# A nanobody against a Porphyromonas DUF1320 protein

The starting design is a 112-residue nanobody (VHH) that sits against a helical face of a DUF1320 domain-containing protein from Porphyromonas. Experimental measurements play no part here; all structures and binding effects are computational predictions.

Target sequence: MLVQQQEMLTVVDAYKLEEMTDNTPDITLTCLRASEARVLSYLSAKYDITAIQAMPSDAPCLADIKEMIKDIALYYIMRRHNVDIAFERVVEAYKLHQEYLKGIATGTLGIVGLPLRKTEDGRIVSHLTMGSRPKVDFEY

Starting design: EVQLVESGGGLVQAGGSLRLSCVASGIIDSGDPMAWYRQPPGNERDWVATIAGGVTLYADSVKGRFTVSRDNAKNTLYLQMNSLEPEDTATYYCWDPENGIWGQGTLVTVSS

Numbering is sequential along each chain and follows no antibody scheme. In the binder's CDR1, Asp32 forms a salt bridge with target Arg38, and Pro33 rests on target Ala34 and Arg38. In CDR2, Ala52 and Leu57 cover target Ala37, while Val55 meets target Leu40, Ser41 and Ile49.

In CDR3, Trp95 and Pro97 lie across the target around Thr30, Ala34 and Tyr76. Binder Glu98 pairs with target Arg38 and hydrogen-bonds to target Tyr76, Tyr94 and Arg79. Framework residues Tyr37, Glu44 and Trp47 add contacts with target Thr30, Pro25 and Arg33, respectively.

Each trial makes swaps in the parent sequence, meaning the best binder design so far, and is compared with it.

## The loops around target Arg38

Trial 1. Once Asp32Phe and Gly53Leu are introduced, the nanobody becomes a weaker predicted binder. In the parent, Asp32 pairs with target Arg38 and Gly53 grazes target Ser41. The variant has no reliable pose, so its contacts are unknown. Losing the charge or adding bulk in CDR2 could be responsible.

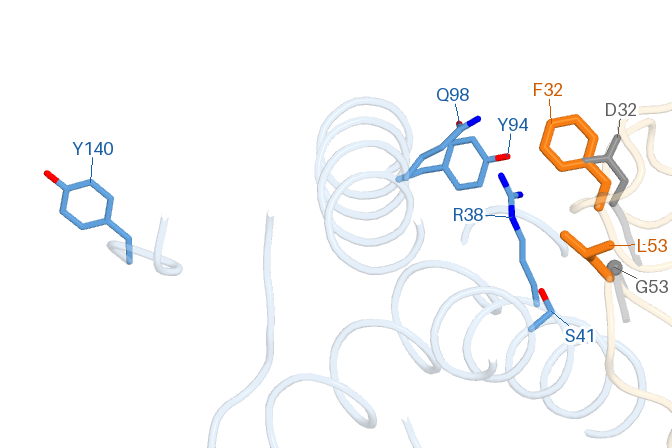
Asp32Phe and Gly53Leu near target Arg38, Ser41 and Tyr94, with old side chains gray, new ones orange and target residues blue. The close-ups each come from a single predicted structure, whose polar contacts are dashed; a bond that most other predictions lack is treated as absent in the text.

Trial 2 pairs Ala52Ser with Glu98Asp, a predicted regression from the parent sequence. Ser52 stays on target Ala37 and adds a hydrogen bond to target Ser41. Asp98 keeps its links to target Arg38, Arg79 and Tyr94 but neither bonds to nor lies against target Tyr76. The shorter acid may lack the reach to serve all these partners.

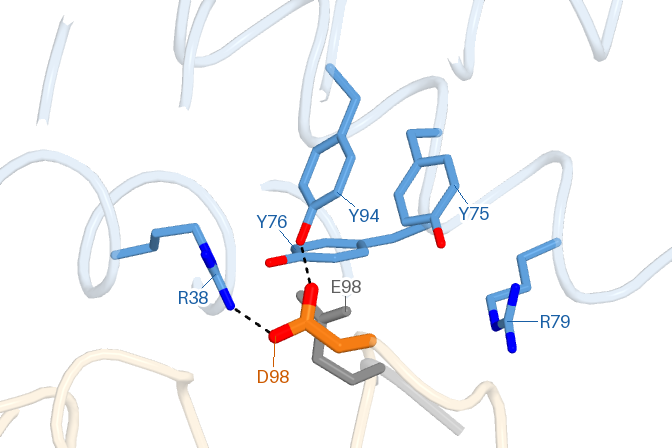
Glu98Asp among target Arg38, Tyr76, Arg79 and Tyr94.

Trial 3. With Ser30Pro and Gly31Asp, the binder's predicted binding is about level with that of the parent sequence, which is kept. Position 30 has no lasting target contact as either residue. Position 31 only brushes the target, at Arg38 and Ser41 before and Arg38 and Tyr42 after. This stretch of CDR1 seems peripheral.

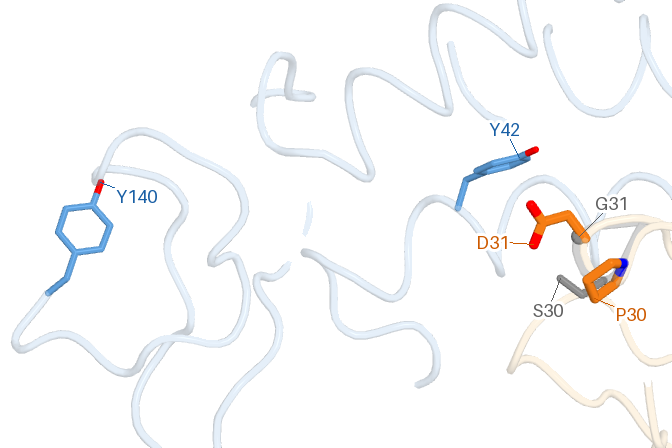
Ser30Pro and Gly31Asp with target Tyr42 and Tyr140.

## Contacts along target Ala34 and Ala37

Trial 4. After Pro33Gln and Gly100Ala, predicted binding improves, and both swaps enter the parent sequence. Gln33 gives up proline's contact with target Arg38 but stays on target Ala34 and hydrogen-bonds to its backbone. Ala100 in CDR3, like the glycine, only skims target Arg79.

Elsewhere the binder loses the Asp32 salt bridge, the Tyr37 hydrogen bond to target Thr30, and Val55's contact with target Leu40. These mixed changes do not clearly explain the gain, and neither swap can take sole credit.

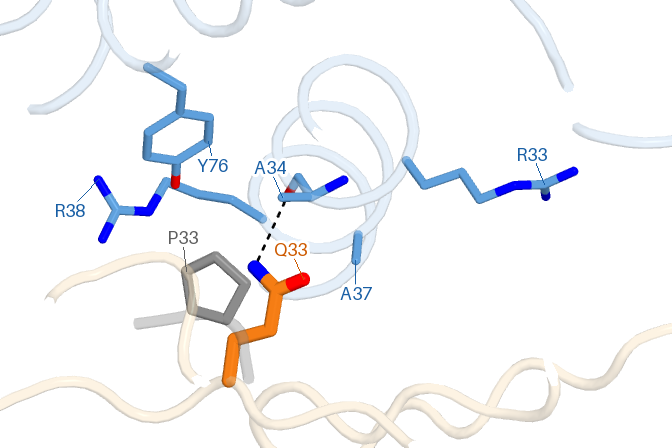
Pro33Gln beside target Ala34, Ala37 and Arg38.

Trial 5. As long as Gln33Thr and Trp95Phe are included, the binder is expected to fall far short of the parent sequence. No dependable pose emerges. Threonine may be too short to reproduce the bond to target Ala34, and phenylalanine offers less surface than the tryptophan lying on target Thr30.

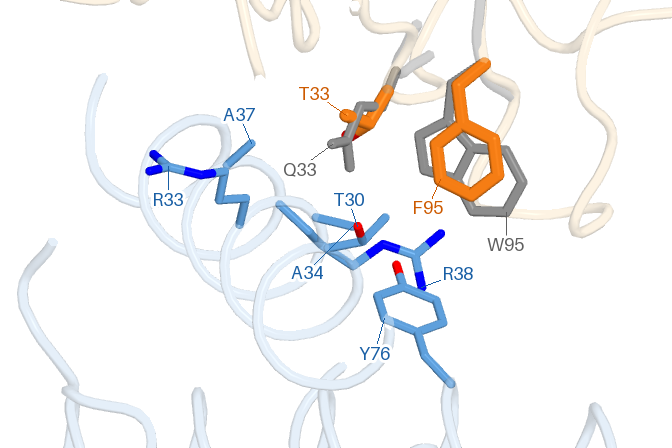
Gln33Thr and Trp95Phe overlaid on the parent's pose, near target Thr30, Ala34 and Arg38.

Trial 6. Once Ala52Phe and Leu57Val are introduced, the nanobody becomes a much weaker predicted binder. Both original CDR2 residues rest on target Ala37, and the variant cannot be placed with confidence. An aromatic ring may crowd a spot that fits alanine, while valine shortens the other contact.

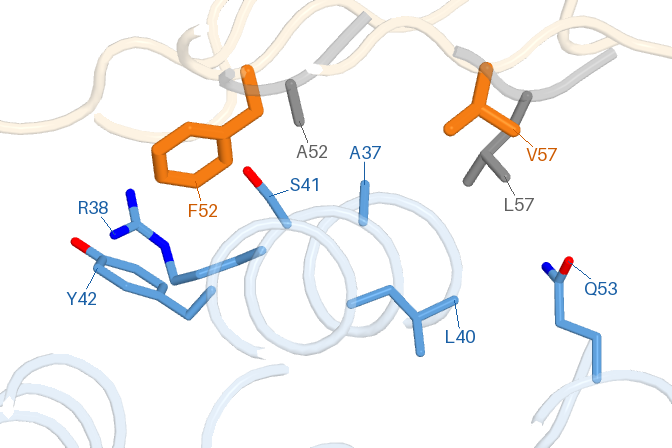
Ala52Phe and Leu57Val near target Ala37, Leu40 and Ser41.

Trial 7 combines Gln33Val and Pro97Leu, a large predicted regression from the parent sequence. Val33 still touches target Ala34 but cannot make glutamine's side-chain hydrogen bond. Leu97 retains proline's contacts with target Ala34 and Arg79 and adds target Tyr76. Binder Val55 regains target Leu40, but Glu98 loses its backbone bond to target Arg79. The extra nonpolar contact may not repay the lost bonds or proline's rigidity.

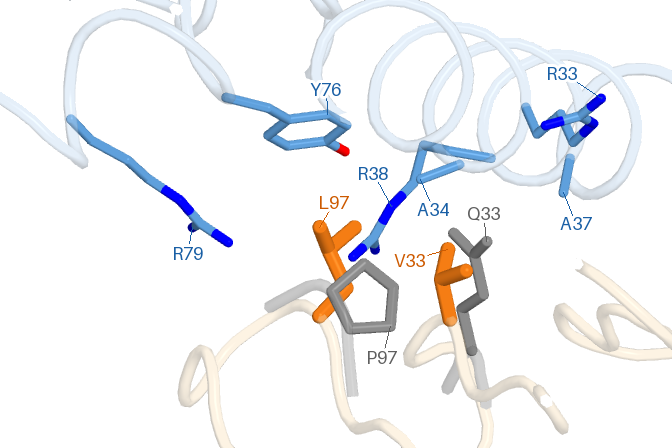
Gln33Val and Pro97Leu near target Ala34, Tyr76 and Arg79.

Trial 8. With Thr50Ile and Val55Gln, the binder is predicted to rank far below the parent sequence. In the parent's CDR2, Thr50 lightly touches target Ala37 and Val55 sits on target Ser41. The variant finds no convincing pose. A polar amide may be ill suited to the neighborhood of target Leu40 and Ile49, though the larger Ile50 could also interfere.

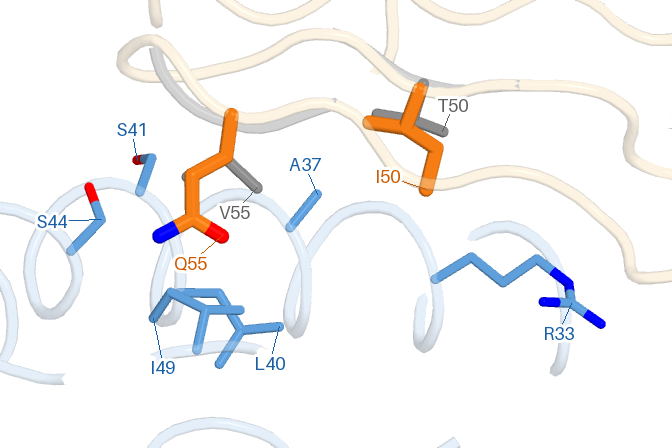
Thr50Ile and Val55Gln overlaid on the parent's pose, near target Ala37, Leu40, Ser41 and Ile49.

Trial 9. After Gln33Tyr and Asn99Asp, predicted binding drops sharply, and the pose is uncertain. Tyrosine may be too bulky for glutamine's place against target Ala34. Asn99 in CDR3 only grazes target Arg79, and although an acid might seem a natural partner for arginine, nothing here shows a benefit.

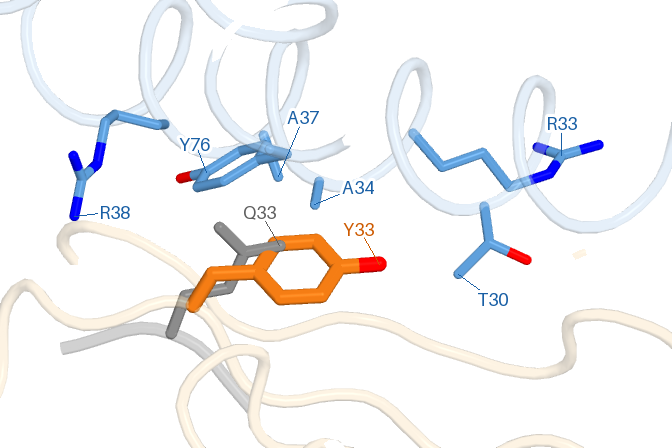
Gln33Tyr overlaid on the parent's pose, beside target Ala34, Ala37 and Arg38.

## CDR3 and the target's Tyr76 and Arg79

Trial 10. As long as Leu57Ile and Pro97Thr are included, the binder is expected to trail the parent sequence by a wide margin. Ile57 keeps target Ala37 and adds target Leu40. Thr97 keeps target Ala34 and Arg79 and adds target Tyr76, and the Asp32 salt bridge returns. These contacts do not explain the drop. As in trial 7, proline may be needed to hold the shape of CDR3.

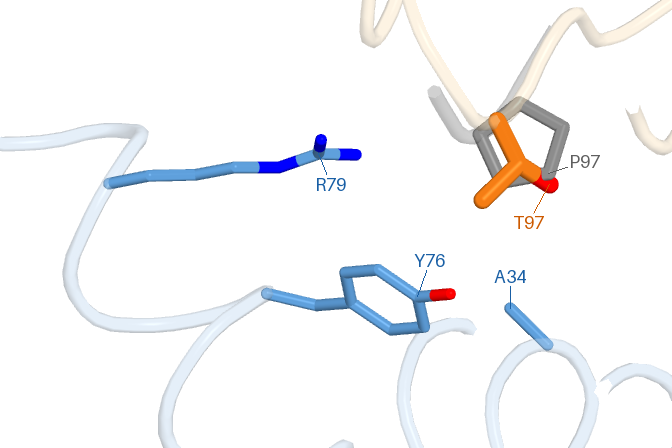
Pro97Thr with target Ala34, Tyr76 and Arg79.

Trial 11. Once Glu98Gln and Asn99Val are introduced, the nanobody becomes a far weaker predicted binder. Gln98 keeps the backbone bond to target Arg79 but, being neutral, loses the salt bridge to target Arg38. Val99 is as marginal a contact as the asparagine, so the missing charge is the likelier cause.

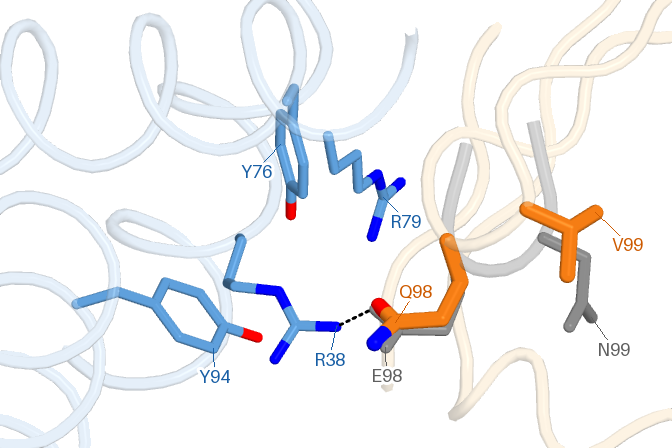
Glu98Gln and Asn99Val near target Arg38, Tyr76, Arg79 and Tyr94.

Trial 12 brings Gln33Asn together with Glu98Asp, a steep predicted regression from the parent sequence. There is no trustworthy pose to inspect. Each swap keeps the functional group but removes a methylene, which may leave the amide short of target Ala34 and the acid less well placed beside target Arg38.

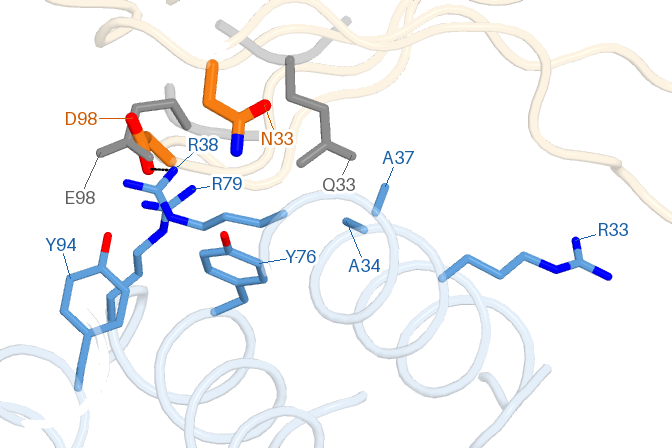
Gln33Asn and Glu98Asp with target Ala34, Arg38, Tyr76 and Arg79.

## CDR2 and CDR3 on either side of the helix

Trial 13. With Val55Tyr and Pro97Arg, the binder is expected to rank far below the parent sequence. Its placement is unresolved. Tyrosine may overfill valine's site at target Ser41. Arginine replaces the proline on target Ala34 and would bring positive charge close to target Arg79, a plausible source of repulsion.

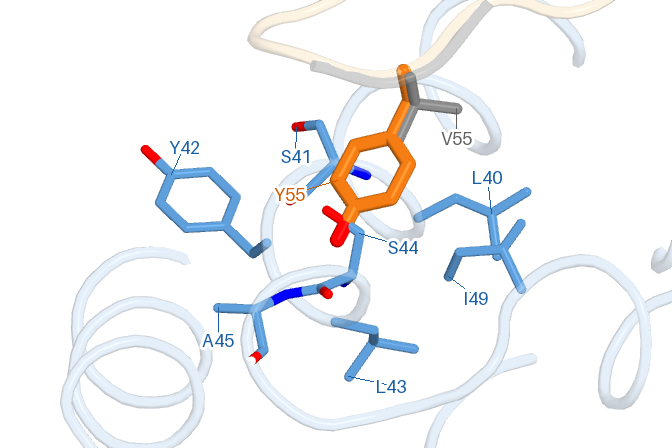
Val55Tyr overlaid on the parent's pose, near target Leu40, Ser41 and Ile49.

Trial 14. After Ala52Leu and Asn99Pro, predicted binding is greatly reduced. Leu52 leaves target Ala37 for target Arg38 and Ser41, and Pro99 loses asparagine's faint contact. The Asp32 salt bridge returns, and Glu98 leans on target Tyr76 and Arg79 but loses its backbone bond to the latter. Leucine may disturb the close fit of CDR2, or the new proline may distort CDR3.

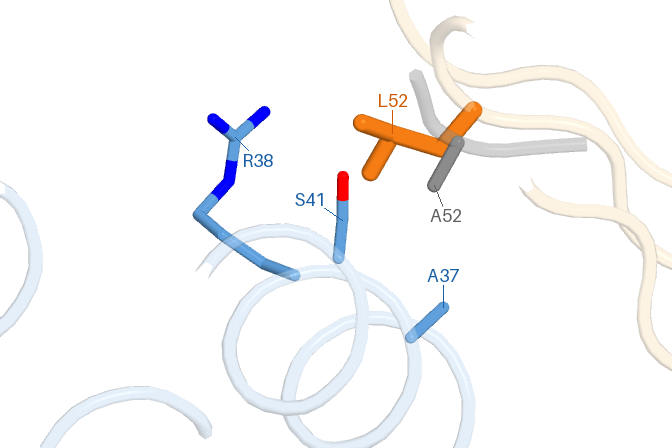
Ala52Leu beside target Ala37, Arg38 and Ser41.

Trial 15. As long as Gly53Leu and Glu98Phe are included, the binder is predicted to do far worse than the parent sequence. No credible pose is found. Phenylalanine cannot replace glutamate's salt bridge to target Arg38, and leucine again adds bulk where glycine just brushes target Ser41.

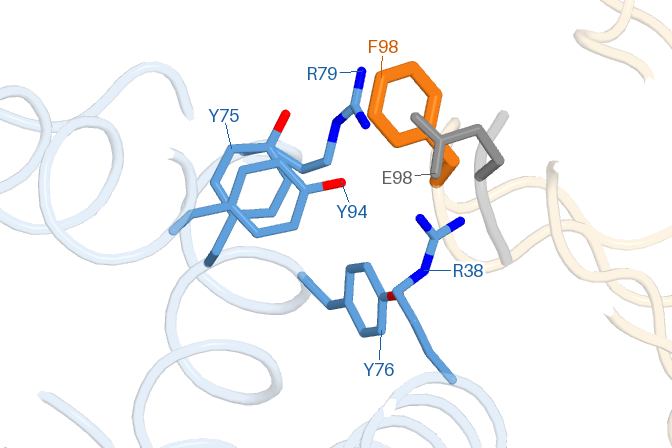
Glu98Phe among target Arg38, Tyr76, Arg79 and Tyr94.

Trial 16. Once Gln33Pro and Val55Leu are introduced, the nanobody becomes a tighter predicted binder, and both swaps join Ala100 in the parent sequence. The restored Pro33 trades the hydrogen bond to target Ala34 for packing across target Ala34 and Arg38. Leu55 reaches target Leu40, Ser41 and Ile49, where valine held only Ser41.

The Asp32 salt bridge returns, Thr50 settles on target Ala37, and Pro97 gains target Tyr76 while losing its backbone bond to target Arg79. Fuller nonpolar packing plausibly explains the gain, though the two swaps are not tested separately.

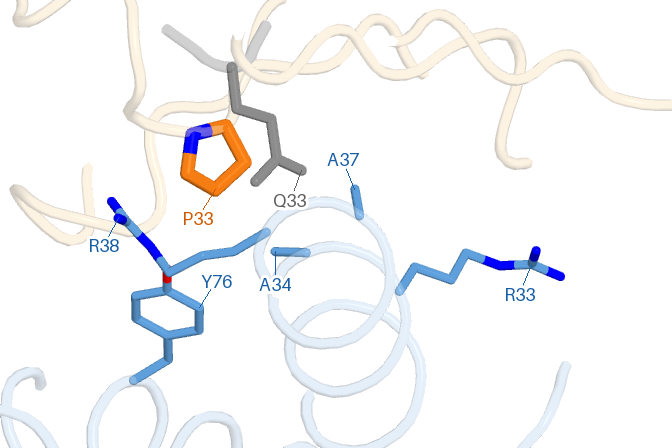
Gln33Pro beside target Ala34, Ala37 and Arg38.

Trial 17 pairs Leu55Ala with Trp95Thr, a predicted regression from the parent sequence. Ala55 keeps target Leu40 and Ser41 but falls short of target Ile49. Thr95 has no stable contact where tryptophan covered target Thr30.

Binder Tyr37, Leu57 and Pro97 pick up contacts with target Thr30, Glu36 and Arg80, respectively, while Thr50, Pro97 and Glu98 lose ones with target Ala37, Tyr76 and Arg79. Shrinking two nonpolar side chains probably costs more than this rearrangement recovers.

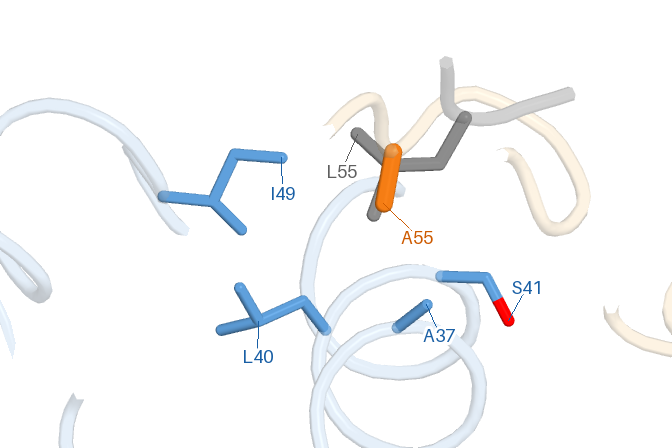
Leu55Ala near target Leu40, Ser41 and Ile49.

## What the target wants from a binder

The best design overall comes from trial 16 and differs from the start only by Val55Leu and Gly100Ala, with Ala100 now resting on target Arg80. Its predicted binding is far better than the starting design's, and its modelled interface is moderately confident.

Final design: EVQLVESGGGLVQAGGSLRLSCVASGIIDSGDPMAWYRQPPGNERDWVATIAGGLTLYADSVKGRFTVSRDNAKNTLYLQMNSLEPEDTATYYCWDPENAIWGQGTLVTVSS

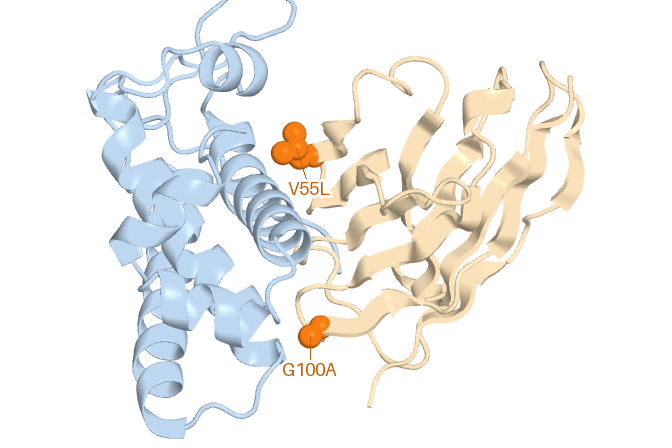
The whole final complex, with the target pale blue, the binder pale orange and side chains that differ from the start as orange spheres.

Because swaps come in pairs, preferences at single positions are inferences. The predictions favor acids around target Arg38: Asp32 and especially Glu98, whose charge and length also suit target Tyr76 and Tyr94.

They favor a close, mostly nonpolar fit along the helix. Binder Pro33 and Pro97 cover target Ala34, with glutamine also workable at 33. Thr50, a small Ala52 and Leu57 surround target Ala37, and the broad Trp95 ring lies on target Thr30, supported by framework Tyr37 and Trp102. At binder position 55, a medium aliphatic side chain, leucine in the best design, spans target Leu40, Ser41 and Ile49. Binder positions 30 and 31 appear tolerant.

In the binder, the predictions argue against shortening or neutralizing Glu98, replacing Pro97, shrinking Trp95, adding bulk at 52 or 53, and putting a tiny, polar or aromatic residue at 55. Added contacts alone are a poor guide, since several variants gain them and still lose predicted binding.